# Designing a minibinder against a 2'-5' RNA ligase

The target is a 2'-5' RNA ligase from Candidatus Taylorbacteria, or possibly one domain of it. The site is a stretch of β-sheet bordered by helices and loops.

Target sequence: MKIAMKFFVGHIIEGEAGIYHEKITRTISEKFGTAPIHLKLPPHITIVPPFEWQDERQVKEALKDAASDSVGGSFNMAGFDHFSTGTIFVAVVPSLSMQNTFQIINNRFRIFNDYNMRGRNYIPHAAVARFLTGGQFSAIWDFLEDEDPVFRSEFNKVTLFGRMPGGWEILSEEMLR

Starting minibinder, 69 residues: MEVEIRRRLASNMYLALVRRRDRRGRLVEILVNAVPTRSGRVVQSQTDVMSEEDRERVAEVVREAKRRS

Modelled complex:
Amino acid sequence: MKIAMKFFVGHIIEGEAGIYHEKITRTISEKFGTAPIHLKLPPHITIVPPFEWQDERQVKEALKDAASDSVGGSFNMAGFDHFSTGTIFVAVVPSLSMQNTFQIINNRFRIFNDYNMRGRNYIPHAAVARFLTGGQFSAIWDFLEDEDPVFRSEFNKVTLFGRMPGGWEILSEEMLR
Amino acid sequence: MEVEIRRRLASNMYLALVRRRDRRGRLVEILVNAVPTRSGRVVQSQTDVMSEEDRERVAEVVREAKRRS
């Protein structure tokens, strides 16, 4: 019997968009005392949210297979948005290829995490603050009033993360076609 | 050509549907994620399969939807 481990799949945001995301996430954490997302993970867009599985090799193989069927391409990131008052994010305007890749990966990962990606309501996003109180949300939202980021970014790679005692670690990366 | 807002994906993100016919009379339907920026620009998905007219009409409809919200 193997011990279950936590995984998630994401796209690490590089270039100008990644630099901006890291900077604004750090600034928010430092100014408002919120969870330091920037210290725990690189700038990213989650593709498959955290799930538990016993066999790391199966998860790696599934990602490799899904990536081999997937085509990369550019997409945009634009402005700030939020889910309720708990999460603030840079909005992701996906390309068709990005949407298709998300679907391909989540379909292949259904055996690991059938419940997390069923909904049509999954919206790609790049969180800059999470687990906010109403007061924190209001203060941060006001702080961001004059920010109007718009970036073109490349969706060419997907990353498998694994939960280790010291935090999330990269277990594998797969290039898209 | 018709453009309608199908739903709001987040507080400032819209899902728009473009319906038109191409020059050969074939039905074209495009689902577009759209984000209006503070400068008034509307950043849109699917731009590689949209004409300039498609993009302009989506932007117009999204701005109107935001104004009414």

At the outset, binder V35 and V43 rest against the target's nonpolar A78 and V93. Binder loop residues S11 and N12 hydrogen-bond to target D81, while binder R38 reaches target L144, E145 and D148. All structures and outcomes described here are computed predictions, plausible but untested by experiment. Each variant is made from, and compared with, the best design so far, called the parent sequence.

1. S11→D changes a loop serine that hydrogen-bonds to target D81 and H82. The verdict is improved predicted binding, and the mutation is carried forward. The aspartate keeps the backbone bond to D81 and still lies against H82, but it brings a negative charge close to that of D81. These contacts do not explain the gain.

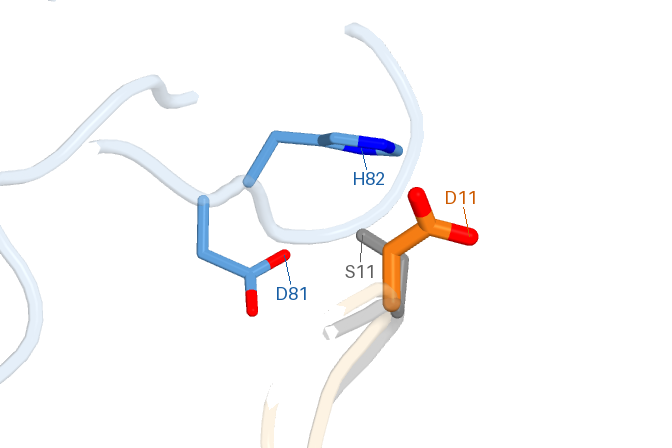
S11→D beside target D81 and H82, with the old side chain in gray, the new one in orange and target residues in blue. The close-ups each come from a single predicted structure, whose polar contacts are dashed; the discussion ignores those that don't recur across predictions.

2. R7→M and S45→R alter a first-strand arginine that grazes target N121 and a loop serine that skims target V93 and P94. Summary for the pair: a large predicted setback, so neither is kept. The binder can no longer be placed reliably, leaving its new contacts unknown. A bulky, charged arginine may fit poorly beside V93 and P94, but either mutation could be responsible.

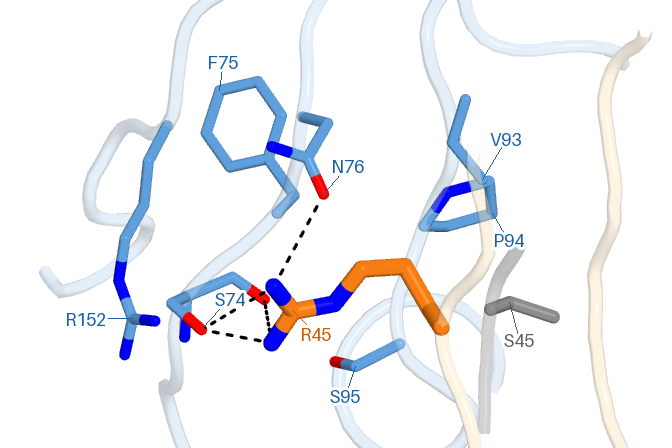
S45→R with target S74, F75, N76, V93, P94, S95 and R152.

3. N12→Q lengthens a loop residue whose backbone bonds to target D81, and S39→V replaces a loop serine at the edge of target D148. Our model suggests that the pair greatly hinders recognition of the target, and the parent sequence stays. No trustworthy arrangement of the complex emerges. Asparagine and serine often suit tight turns, so either replacement might disturb its loop.

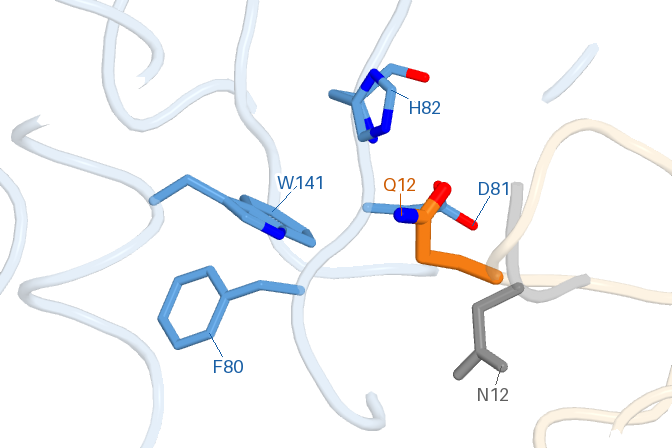
N12→Q, laid onto the earlier design's pose, with target F80, D81, H82 and W141.

4. R7→Y and A10→H both fall in the first strand, where the arginine brushes target N121 and the alanine sits against target D81. The verdict is reduced predicted binding, and both are dropped. Y7 finds no lasting partner, while H10 meets target F83 and I123. Binder N33 and T37 gain contacts, but D11 loses its hold on target D81 and H82. The larger side chains may shift the binder at that loop's expense.

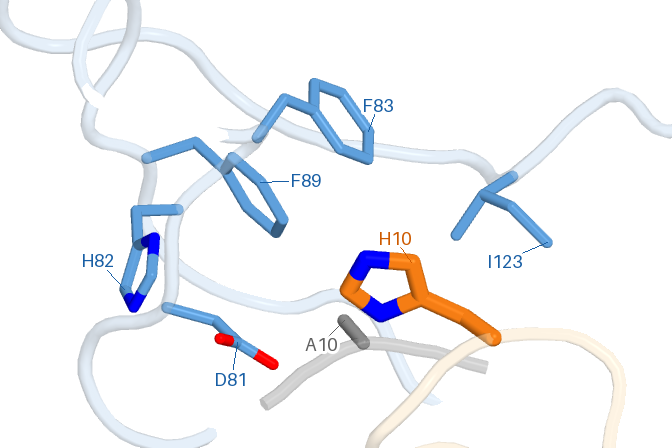
A10→H among target D81, H82, F83, F89 and I123.

5. N33→H changes a third-strand residue lying against target P94. Summary for this mutation: a predicted improvement, which joins the parent sequence. The histidine contacts the same proline. Its flat ring plausibly offers the proline ring a better surface than the smaller amide does.

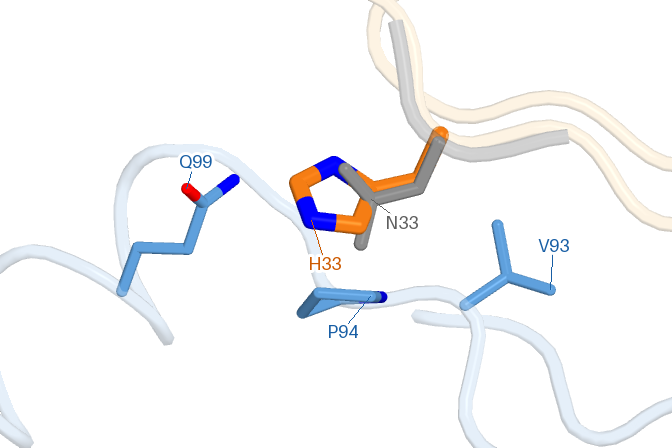
N33→H near target V93, P94 and Q99.

6. T37→L replaces a third-strand threonine in faint contact with target D148 and V150, while Q44→M replaces a fourth-strand glutamine that skims target N76 and V93. Our model suggests that the pair enhances recognition, and both are carried forward. L37 settles against target A78 and D148, whereas M44 remains peripheral. Binder N12 gains a bond to the target F80 backbone and contact with D81, while R7 loses a bond to target N121 and R38 loosens against D148. Leucine covering the nonpolar patch is a likely contributor, though the two mutations are not separated.

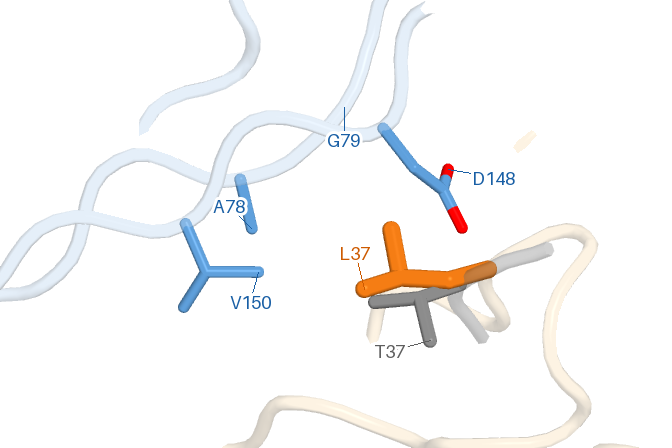
T37→L with target A78, G79, D148 and V150.

7. L37→P changes the leucine now resting on target A78 and D148. The verdict is sharply reduced predicted binding, so leucine stays. Proline loses A78 and only grazes D148, and binder N12 gives up its newly gained contacts. Proline is short and lacks a backbone amide hydrogen, so it probably both uncovers the patch and distorts the strand.

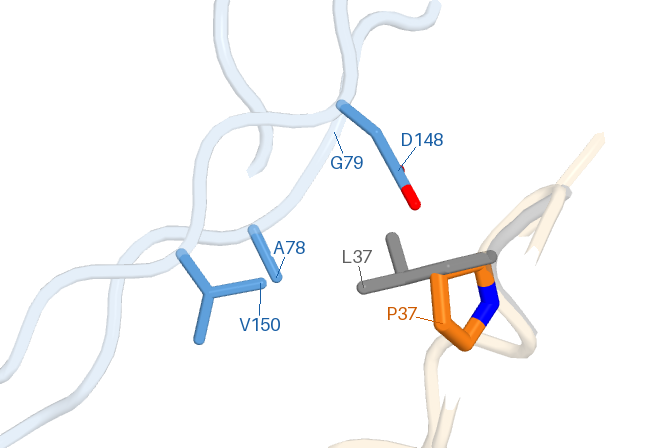
L37→P with target A78, G79, D148 and V150.

8. Q46→R alters a loop glutamine that just reaches target L96. Summary for this variant: a neutral change in the prediction, and it is not adopted. Arginine lies more fully against L96, presumably through its long hydrocarbon stem, but the added contact seems to be worth little.

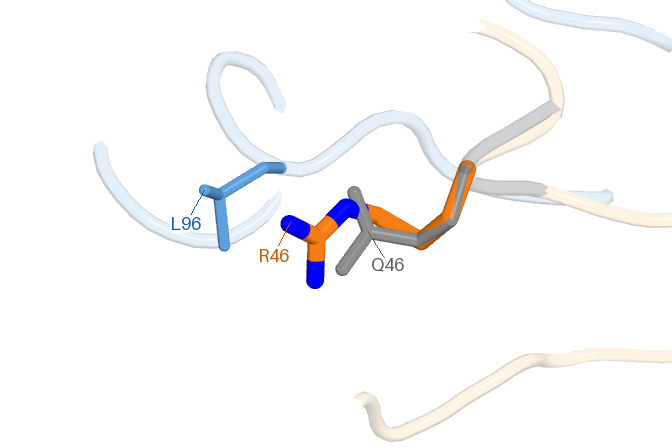
Q46→R beside target L96.

9. R7→E reverses the charge of the residue brushing target N121. Our model suggests that recognition is essentially unaffected, and the parent sequence stands. Glutamate hydrogen-bonds to N121. An exposed bond of this kind may merely replace one with water.

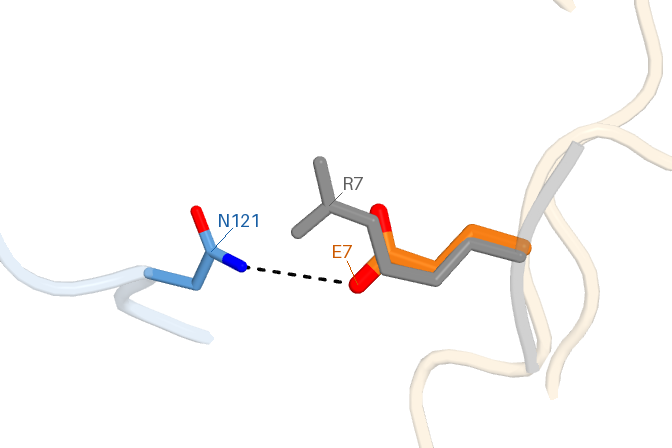
R7→E beside target N121.

10. R7→E and Q46→R are now combined, at positions in light contact with target N121 and L96. The verdict is unchanged predicted binding, and neither is kept. The bond to N121 and the closer contact with L96 both recur, so these two neutral mutations show no sign of cooperating.

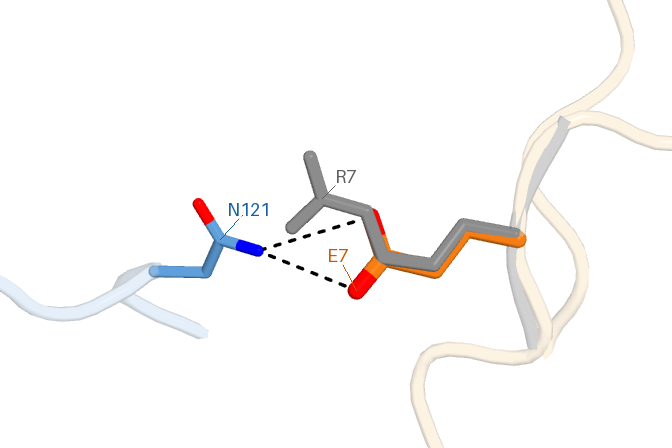
R7→E in the double variant, with target N121.

11. M44→N puts a short polar residue in place of the methionine skimming target N76 and V93. Summary for M44→N: a predicted setback, so methionine remains. N44 makes a backbone hydrogen bond to N76, and binder R7 regains its bond to target N121, so the contacts do not account for the loss. One possibility is that asparagine, a poor strand former, weakens the binder's own sheet.

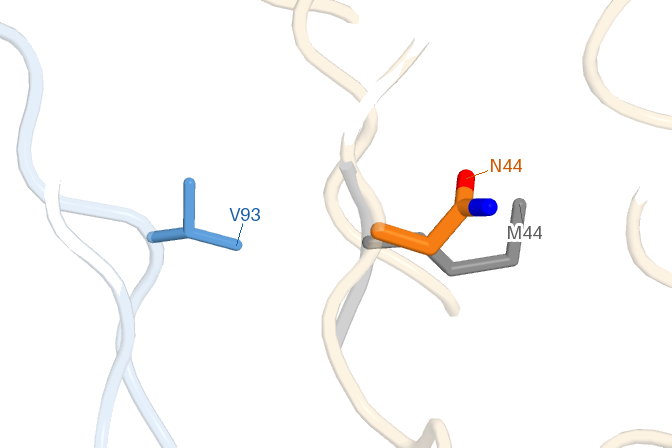
M44→N near target V93.

12. V35→L enlarges a third-strand valine seated on target A78 and V93. Our model suggests little effect on recognition, and valine is retained. Leucine keeps A78 and trades V93 for A91. Binder M13 picks up V93 and A10 meets target F83, while N12 loses its bond to F80 and its close fit against D81. The gains and losses appear to cancel.

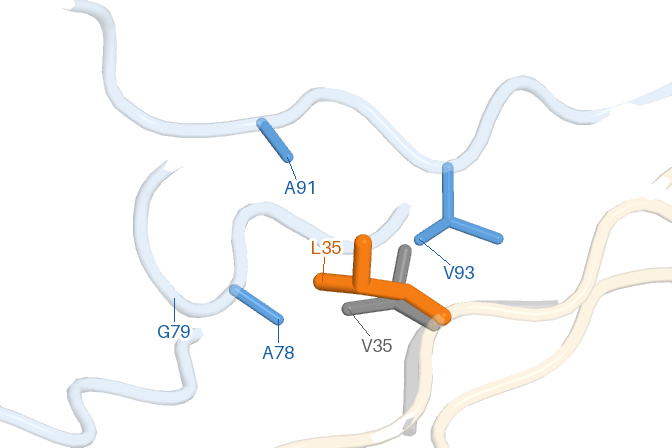
V35→L with target A78, G79, A91 and V93.

13. R6→L changes a first-strand arginine with no persistent target contact. The verdict is unchanged predicted binding, and the mutation is left behind. Leucine does not engage the target either, which probably explains the result. Binder N12 loses the same contacts as in the previous variant, at no evident cost.

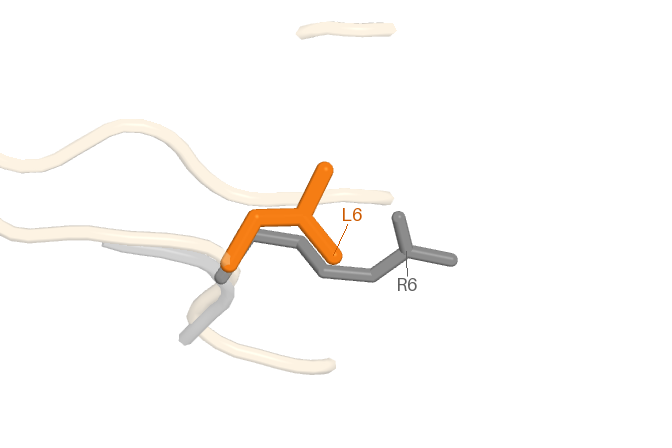
R6→L, with no target residue close enough to be drawn.

14. L9→Q and L37→Q make two leucines polar: one in the first strand grazing target I123, the other resting on target A78 and D148. Summary for the pair: a large predicted setback, and both leucines stay. Q9 lies against I123, and Q37 bonds to D148 but leaves A78. Binder S39 loses its backbone bond to D148, and N12 again loosens. Placing amides against nonpolar surface is probably costly, though this variant cannot divide the blame.

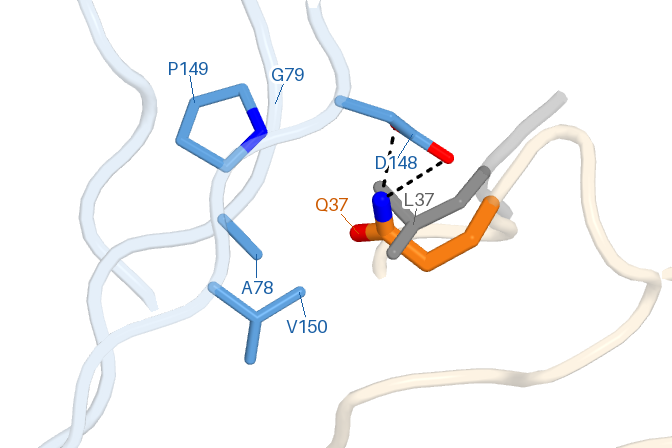
L37→Q with target A78, G79, D148, P149 and V150.

15. L9→Q now comes with Q46→R, changing residues that lightly touch target I123 and L96. Our model suggests that this strongly hinders recognition, and the variant is discarded. Both new side chains sit closer to those partners, while binder N12 loosens once more. Because Q46→R is neutral alone, L9→Q is the likely cause. Leucine may suit the nonpolar I123 better, or may support the binder's own fold.

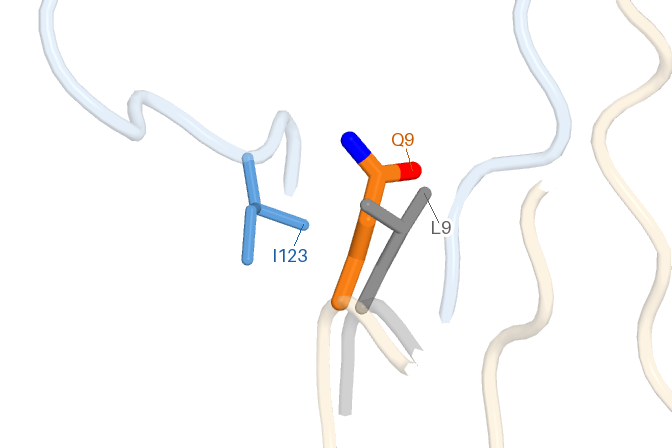
L9→Q beside target I123.

16. Q46→E places a negative charge on the loop residue at the fringe of target L96. The verdict is unchanged predicted binding, so glutamine stays. Glutamate bonds to the L96 backbone, and binder R7 bonds to target N121. With neutral, positive and negative side chains faring alike, charge seems unimportant here.

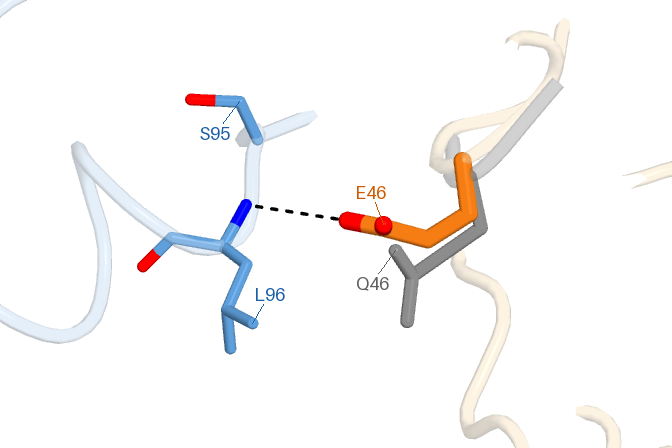
Q46→E with target S95 and L96.

17. A10→S adds a hydroxyl to an alanine now only brushing target D81, and R41→G removes a fourth-strand side chain lying on target V150. Summary for the pair: a neutral change in the model, not carried forward. S10 bonds to D81, while G41 loses touch with the target. Binder L37 takes up V150 and S39 gains a bond to target D148, which may compensate for the missing arginine.

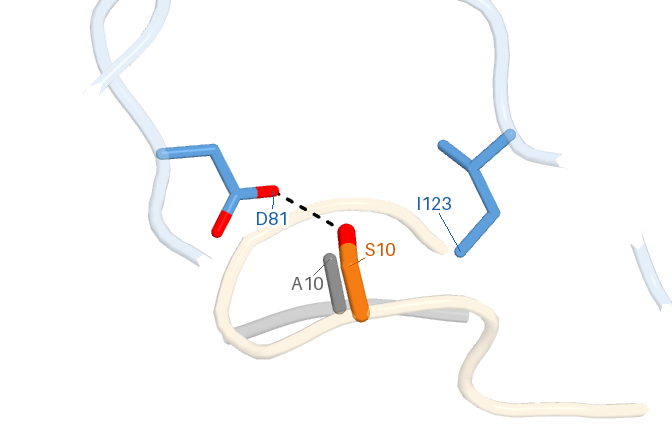
A10→S with target D81 and I123.

18. S39→T adds a methyl group to the loop serine whose backbone bonds to target D148. Our model suggests that recognition is about the same, and serine is kept. Threonine only skims D148, and binder N12 loses its bond to target F80 and its close fit against D81. These particular contacts therefore appear dispensable.

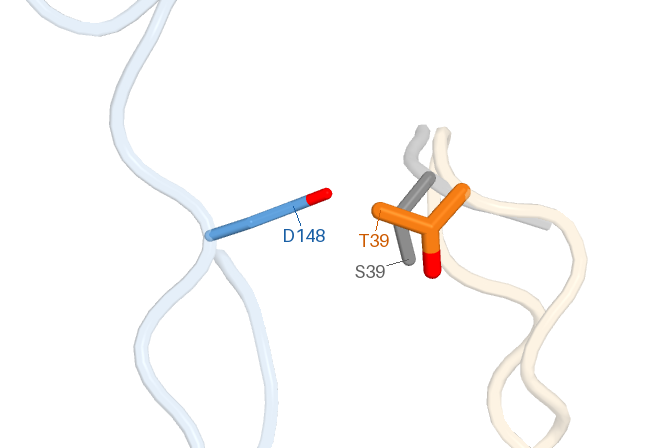
S39→T beside target D148.

The best design overall is variant 6, which carries S11→D, N33→H, T37→L and Q44→M. It is predicted to bind far better than the starting design, and its interface is modelled with confidence.

Final sequence: MEVEIRRRLADNMYLALVRRRDRRGRLVEILVHAVPLRSGRVVMSQTDVMSEEDRERVAEVVREAKRRS

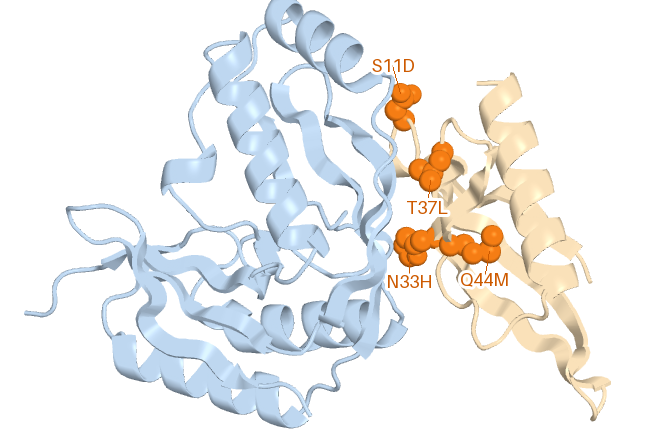
The final complex, with the target in pale blue, the binder in pale orange and the side chains that differ from the start as orange spheres.

For this target, the predictions favor a nonpolar center, with binder V35, L37 and V43 gathered around target A78 and reaching V93 and V150. Position 35 accepts valine or leucine, while leucine fares best of the residues tried at 37. Nearby, they favor histidine at binder position 33 against target P94, leucine at 9, and methionine over asparagine at 44.

Polar loops complete the modelled interface. Binder D11 and N12 hold target F80, D81 and H82, largely through bonds involving backbone, with aspartate preferred to serine at 11. Binder R38 bonds to the backbone of target L144 and E145 and, along with S39, to D148. Binder positions 6 and 46 tolerate the substitutions tried, as 7 does glutamate, but added contacts at 7 and 46 bring no predicted gain.

The predictions argue against proline at 37, asparagine at 44 and, very likely, glutamine at 9. L37→Q and the pairs R7→M with S45→R, N12→Q with S39→V, and R7→Y with A10→H also warrant caution, although their individual effects remain unresolved.